# Varying an antibody Fv against Vibrio peptide chain release factor A

The target is peptide chain release factor A from Vibrio, or possibly one domain of it: MSAVEQRRQFYRLKYPRRAMPSVRFSQERFRVSELSEGGMRIVMNGFTNLQVGTEMKGLLSLHNGCEIAVEGTVLRFAGEEVVIQFDKGPSFKHMVDEQRNIRNNYPIYFERVRSGIYDSN

The starting Fv, with heavy (HC) and light (LC) chains each numbered sequentially: VH: EVQLVQSGAEVKKPGSSVKVSCKASGGSFRRAITSWVRQAPGQGLEWMGGILPKDGKINYAQKFQGRVTITADESTSTAYMELSSLRSEDTAVYYCARFRHTLFTTTISWGQGTLVTVSS VL: NFMLTQPHSVSESPGKTVTISCTRSSGSITSNNVYWYQQRPGSAPTTVIYRNSNRPSGVPDRFSGSIDSSSNSASLTISGLKTEDEADYYCQSFESSTFGIVFGGGTKLTVL

The predicted pose of the binder on its target:
Amino acid sequence: MSAVEQRRQFYRLKYPRRAMPSVRFSQERFRVSELSEGGMRIVMNGFTNLQVGTEMKGLLSLHNGCEIAVEGTVLRFAGEEVVIQFDKGPSFKHMVDEQRNIRNNYPIYFERVRSGIYDSN
Amino acid sequence: EVQLVQSGAEVKKPGSSVKVSCKASGGSFRRAITSWVRQAPGQGLEWMGGILPKDGKINYAQKFQGRVTITADESTSTAYMELSSLRSEDTAVYYCARFRHTLFTTTISWGQGTLVTVSS
Amino acid sequence: NFMLTQPHSVSESPGKTVTISCTRSSGSITSNNVYWYQQRPGSAPTTVIYRNSNRPSGVPDRFSGSIDSSSNSASLTISGLKTEDEADYYCQSFESSTFGIVFGGGTKLTVL
């Protein structure tokens, strides 16, 4: 396999419900249930008429107080969540800081997710 | 202002295949959905399928599943639709249509159409 | 999934107003945006309304689109009819979760 055919694999951080960061698209704010350098899942309660392929640009508010510009497109839907593939997203450093925050503030949750035991809530 | 230019008309025999091209100029090719829509003589518009090059996502209408293949070439900003096992009922004008959705708006362009005639 | 039903034809005199309906068979008309296309004989469709009620640049403001949740329908209204408005008109919506397209059957508008 040539180096050109290798695909990037990004760590995916799943958030506990009470620690979901927010992303703002225009005047609308949404909770982020999962984040990586390559994409995110957002909870779209009450927002309708979104279509696959819709371009989205927004500001993601991270736990360390950073606000970062994100850009991406709607890739698919999963229940009431929308999966967005990034063109512009968090850096590796942003992801490390977010993981550390969850590990430090939600250690039982963090161990459950890492071991493959999921909270269905 | 995105313009879509399609390949020329074709006459085909039953059982053969046709491949229609749709070249886009202006705007982002990879971020837009290119859909294929056909219209038989005197009939309405019928969706066949579409592709979003950015993520490689392809959707086919159930009626055409197994007979239609939709592809895109980002280097030339060109989408293709290939319909196999042609029948006389496939005689139609084939359009490409481009949709680019943002949170606030949608821009839409139509190609000029490609007449495909299937006759013995 | 769902169908969009339009009247086969409508007619009206120049200067008058016509409304073309687009009724959704199942699920809510509000679940997905509605688009309207004008097609003159021998020509490709052109967009006259996108996302329920918006006009592309160059489309006159006498064209308007609306949604009626109670009748589960969308409408295209053309006021101040001109003979150049004589065409076929199609409504269109998207399926949820894909970019699949559903077209209405089309309406022939005659301006007499």

All structures and binding outcomes here come from computational prediction, not measurement.

## 1. HC T107→L

The starting design is the first template. Its HC T107, in CDR-H3, has no lasting contact with the target.

If HC T107→L goes ahead, the mutant is predicted to roughly match the template as a binder. Leucine finds no partner either, which probably explains why the extra hydrophobic surface adds nothing. The template keeps threonine.

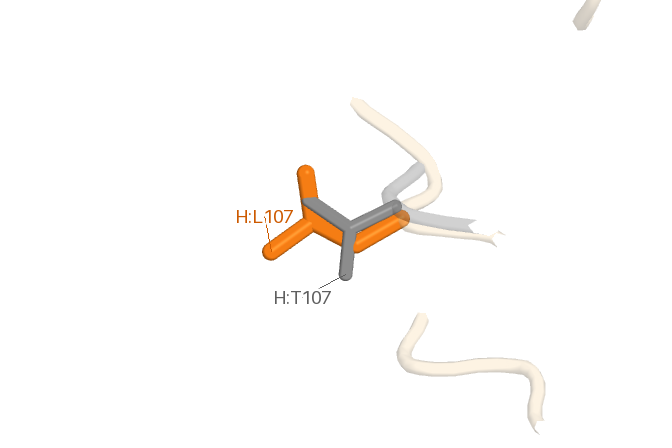
HC T107→L, with the old side chain gray and the new one orange; target residues, blue in close-ups, are too distant to appear here. Here and below, any dashes link polar atoms that lie close in one sampled model; a bond that most other predictions lack is treated as absent in the text.

## 2. HC H101→I, HC T102→V and LC Y35→D

In CDR-H3, HC H101 rests against target T54 and shares a backbone hydrogen bond with target E55, while HC T102 grazes both. LC Y35, in CDR-L1, brushes target Q51.

Compared with the template, these mutations produce looser predicted binding. The mutant cannot be placed reliably, so its contacts are unknown. Losing polar groups in CDR-H3 or adding a charge nearby could be responsible. None of the mutations is kept.

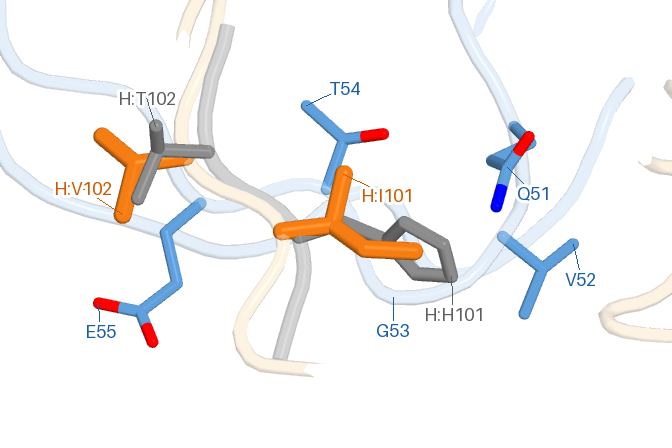
HC H101→I and HC T102→V beside target Q51 through E55.

## 3. HC R31→H, HC K54→Q and HC R100→Y

HC R31 in CDR-H1 forms salt bridges with target E55 and D87. HC K54 in CDR-H2 pairs with target D87 and hydrogen-bonds to target T73 and Q85. HC R100 in CDR-H3 pairs with target E55.

This mutant shows far poorer predicted binding, with no dependable arrangement on the target. Stripping away the positive charges that face an acidic patch is a likely cause, although their separate contributions cannot be told apart. The template stands.

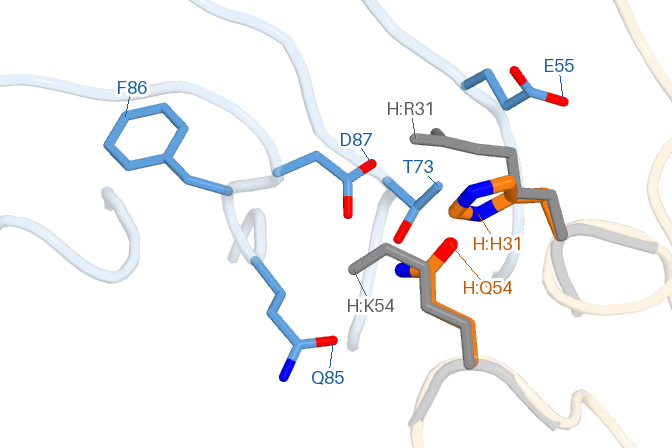
HC R31→H and HC K54→Q, overlaid on the template's pose, near target E55, T73, Q85 and D87.

## 4. HC R100→Q, LC F94→M and LC S97→G

HC R100 lies against target E55 in a salt bridge. In CDR-L3, LC F94 leans on target Q51, and LC S97 only just reaches target V52.

Here's what these mutations do to the binder: they sharply lower its predicted affinity. No trustworthy complex emerges. Glutamine cannot form a salt bridge, methionine lacks a flat ring, and glycine makes loops more flexible, so any of them might contribute. All are dropped.

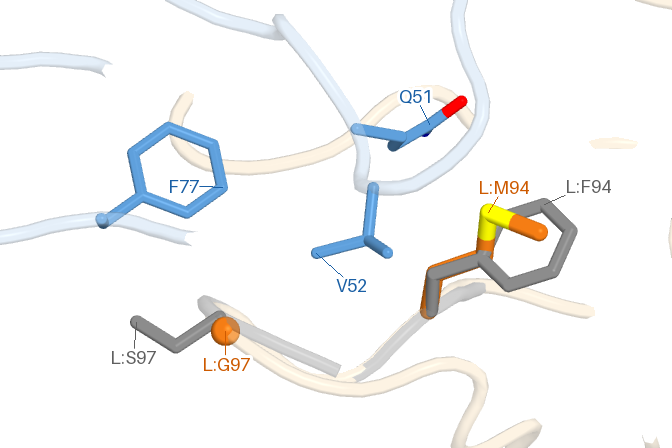
LC S97→G and LC F94→M, overlaid on the template's pose, with target Q51, V52 and F77.

## 5. LC S97→N

Here LC S97 changes alone. Its short side chain makes only glancing contact with target V52.

If LC S97→N goes ahead, the template is predicted to be outperformed by a wide margin. Asparagine settles against target F77, on a strand, and hydrogen-bonds to its backbone. Its longer, amide-tipped side chain plausibly supplies an anchor that this template lacks. The mutant becomes the template.

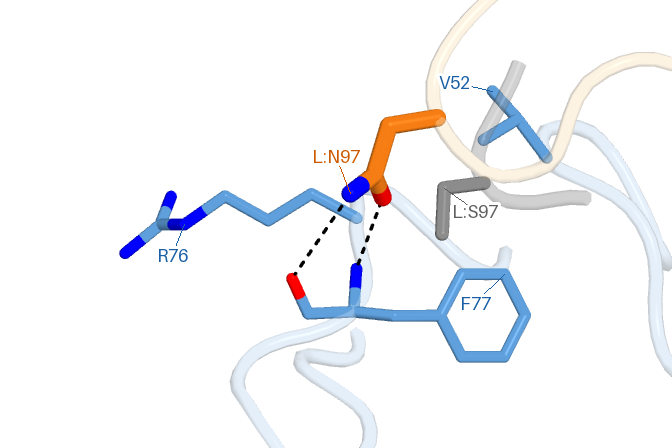
LC S97→N with target V52, R76 and F77.

## 6. HC K54→P, LC N33→Q and LC F94→Y

HC K54 forms a salt bridge with target D87. LC N33, in CDR-L1, skims target N49 and Q51, and LC F94 rests on target Q51.

Relative to the template, this combination produces looser modelled binding. Proline has no steady contact, while glutamine still skims target N49 and tyrosine still meets target Q51. HC R30 picks up a salt bridge to target D87, but HC L103 and LC N97 lose their hydrogen bonds to the target backbone. Proline may disturb the fit, though it is not tested alone. The template is retained.

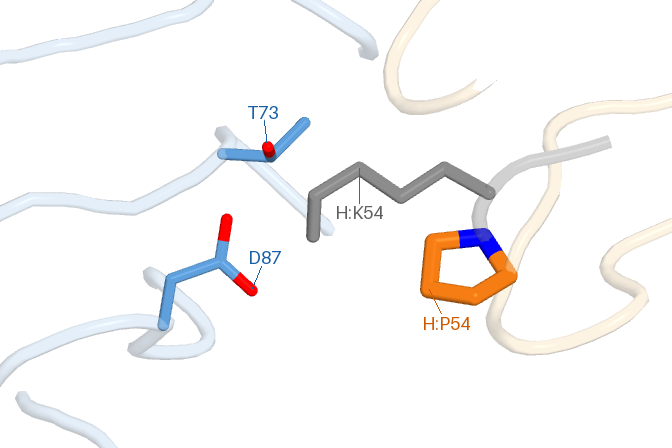
HC K54→P near target T73 and D87.

## 7. HC D55→L

HC D55, in CDR-H2, sits at the fringe of target L75 and Q85.

Here's what HC D55→L does: it raises predicted affinity. Leucine nestles against target T73, L75 and Q85. Nearby, HC K57 trades a hydrogen bond to the backbone of target L75 for packing against that residue, and LC F99 loses contact with target V52. The strand surface around target L75 probably suits a nonpolar side chain better than a carboxylate, which is costly to remove from water. Leucine joins the template.

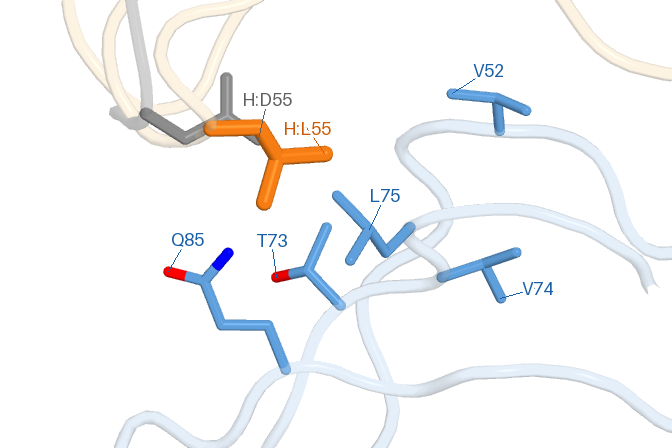
HC D55→L with target T73, L75 and Q85.

## 8. HC R31→Y

HC R31 lies against target E55 and pairs its charge with target E55 and D87.

The HC R31→Y mutant shows essentially unchanged predicted binding. Tyrosine packs against both acidic residues and hydrogen-bonds to target D87, while HC K54 loses its hydrogen bond to target T73. The gains seem to offset the losses, suggesting that position 31 can do without a charge. Arginine stays in the template.

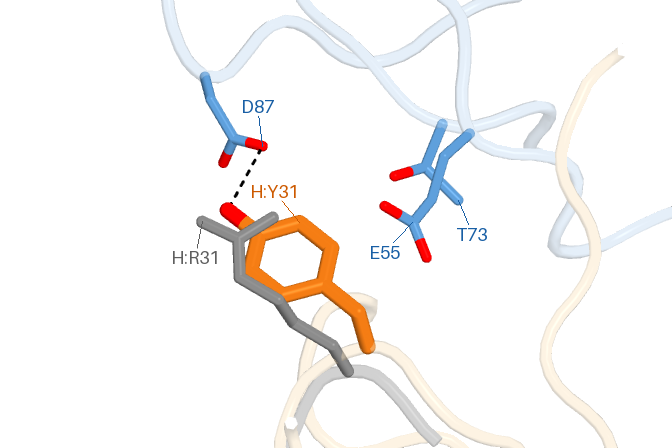
HC R31→Y with target E55, T73 and D87.

## 9. HC L55→S

HC L55 covers the patch formed by target T73, L75 and Q85.

If HC L55→S goes ahead, the template is expected to remain the better binder. Serine scarcely reaches target L75 and Q85, and HC K57 and LC F99 resume the contacts they had alongside aspartate. Since uncharged serine also falls short, leucine's advantage probably comes from covering the patch, beyond simply removing a charge. Leucine is kept.

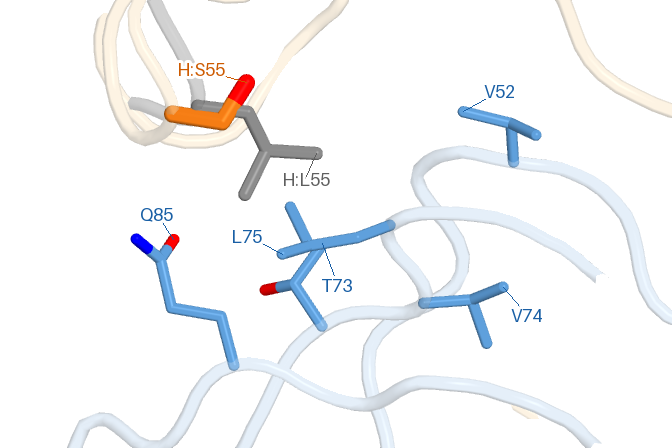
HC L55→S with target T73, L75 and Q85.

## 10. LC N97→S

LC N97 touches target F77 and hydrogen-bonds to its backbone. This mutation restores the starting serine.

Compared with the template, LC N97→S produces roughly equivalent predicted binding. Serine loses the hydrogen bond and merely grazes target V52 and F77. The contacts do not explain why this costs so little, given the large gain in mutant 5. Perhaps HC L55, added since, makes that anchor less necessary. The template keeps asparagine.

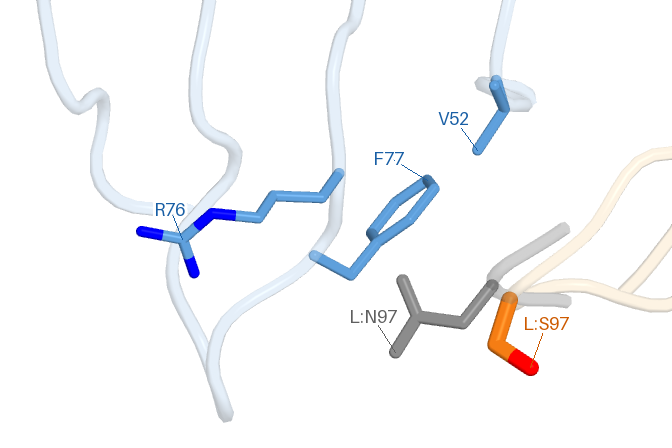
LC N97→S with target V52, R76 and F77.

## 11. HC R100→P, HC L103→P and LC N97→T

HC R100 pairs with target E55. HC L103, also in CDR-H3, contacts target F25 and M56 and bonds backbone to backbone with target E55. LC N97 holds target F77.

Here's what this set does: it greatly lowers computed affinity. HC P100 only brushes target Q51, and HC P103 target T54. LC T97 still meets target F77, but without the hydrogen bond. Proline has neither a charge nor a backbone NH, and it restricts loop shape, so the lost links to target E55 are a plausible cause. No single mutation can be blamed, and none is adopted.

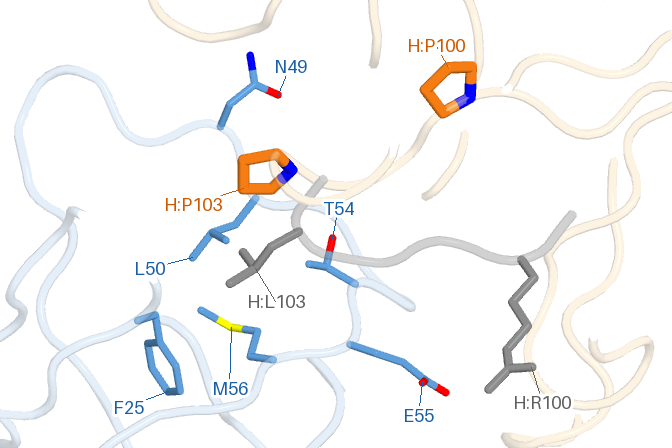
HC L103→P and HC R100→P with target F25, T54, E55 and M56.

## 12. HC L52→I

HC L52, in CDR-H2, makes marginal contact with target G53.

The HC L52→I mutant shows about the same predicted binding as the template. Isoleucine touches target G53 just as lightly, so the side chain's branching probably matters little. LC N97 loses its hold on target F77, another sign that this contact may be dispensable here. The template is unchanged.

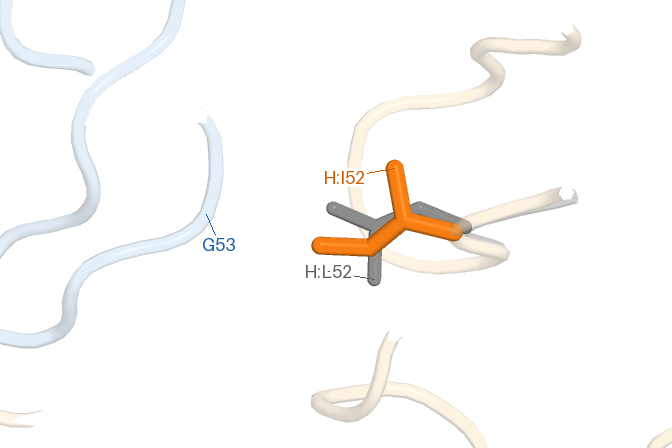
HC L52→I beside target G53.

## 13. HC L103→N, LC T30→W and LC Y35→F

HC L103 sits against target F25 and M56, with its backbone bonded to target E55. In CDR-L1, LC T30 has no stable target contact, and LC Y35 grazes target Q51.

If these mutations go ahead, the mutant is predicted to outperform the template. HC N103 keeps the backbone bond and adds hydrogen bonds to target S26 and the backbone of target K57. LC W30 reaches target F47 in a loop, while LC F35 makes no steady contact. HC F104 gains packing against target F25 and E28, although HC H101 loses a hydrogen bond to target Q51.

Asparagine may satisfy polar groups that leucine cannot, and tryptophan may span a gap too wide for threonine, but the credit cannot be divided. All three mutations enter the template.

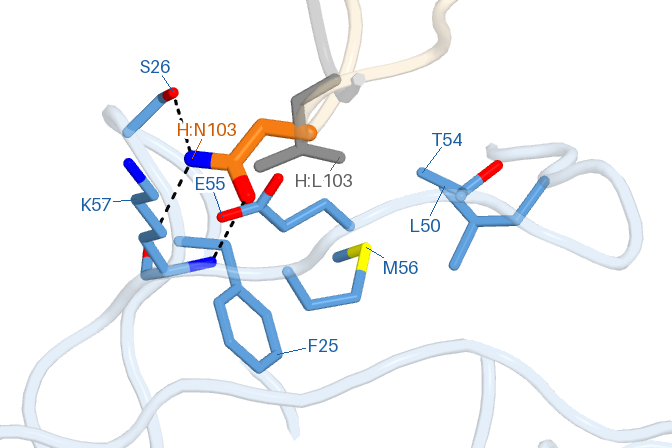
HC L103→N with target F25, S26, E55, M56 and K57.

## 14. HC F104→L

The ring of HC F104, in CDR-H3, lies among target F25, S26, E28, F30, T48 and L50.

Set against the template, HC F104→L produces looser predicted binding. Leucine retains only a faint contact with target S26, and neighboring HC N103 loses its hydrogen bond to that residue. Hydrophobicity alone appears insufficient: this partly aromatic pocket probably needs a broad, flat ring. Phenylalanine stays.

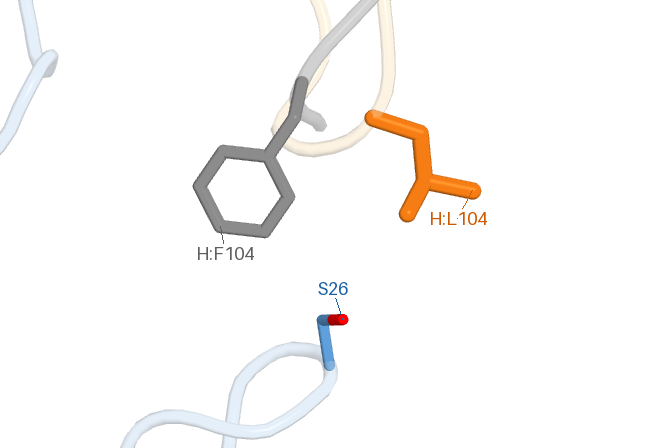
HC F104→L near target S26, with the template overlaid on the mutant's pose.

## 15. HC L55→V, HC H101→E and HC F104→I

HC L55 rests on target T73 and L75. HC H101 contacts target Q51 and T54 and bonds to the backbone of target E55. HC F104 occupies the pocket around target F25 and F30.

Here's what these mutations do together: they lower predicted affinity by a large margin. Valine keeps only target L75, and isoleucine just skims target S26. Glutamate preserves the backbone bond and the contact with target T54, and hydrogen-bonds to target Q51. LC R51 and LC N97 lose hydrogen bonds to the target backbone. The vacated pocket probably contributes, as in mutant 14, though the other mutations may add to the loss. None is carried forward.

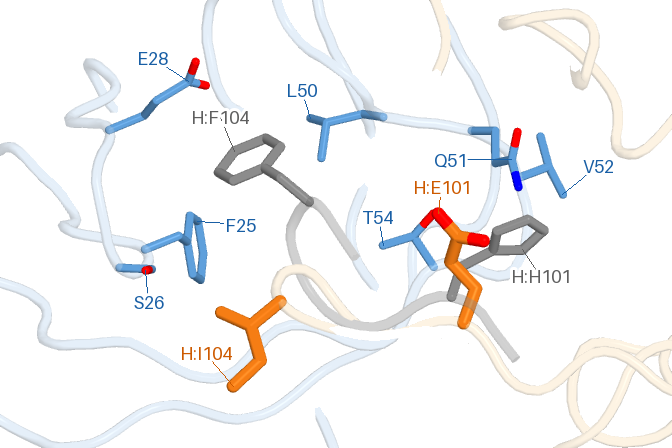
HC H101→E and HC F104→I with target F25, S26, E28, L50, Q51 and T54.

## The resulting design

The best design is mutant 13, which carries HC D55→L, HC L103→N, LC T30→W, LC Y35→F and LC S97→N. It is predicted to bind far better than the start, with a confidently modelled interface.

Its sequence is: VH: EVQLVQSGAEVKKPGSSVKVSCKASGGSFRRAITSWVRQAPGQGLEWMGGILPKLGKINYAQKFQGRVTITADESTSTAYMELSSLRSEDTAVYYCARFRHTNFTTTISWGQGTLVTVSS VL: NFMLTQPHSVSESPGKTVTISCTRSSGSIWSNNVFWYQQRPGSAPTTVIYRNSNRPSGVPDRFSGSIDSSSNSASLTISGLKTEDEADYYCQSFESNTFGIVFGGGTKLTVL

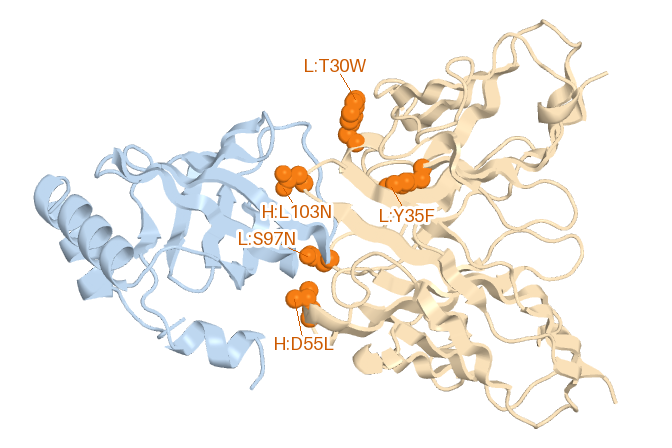
The whole final complex, with the target pale blue, the binder pale orange, and side chains that differ from the start as orange spheres.

## What this target wants from a binder

The predictions favor an aromatic ring at HC 104, in the pocket around target F25 and F30, and a leucine-sized nonpolar side chain at HC 55, over target T73 and L75. Single mutations support both preferences.

They also favor a CDR-H3 backbone that pairs with target E55 through HC 101 and 103, and positive charges at HC 100 and 54 facing target E55 and D87, although this evidence comes from combined mutations. HC 31 accepts either arginine or tyrosine.

Asparagine at HC 103, tryptophan at LC 30 and phenylalanine at LC 35 are favored as a set. Asparagine at LC 97, beside target F77, is worth keeping, but its benefit depends on the rest of the binder.

The predictions argue against aliphatic replacements at HC 104 and short polar residues at HC 55. More tentatively, they disfavor prolines in the contacting HC loops and the removal of several positive charges opposite the target's acidic patch.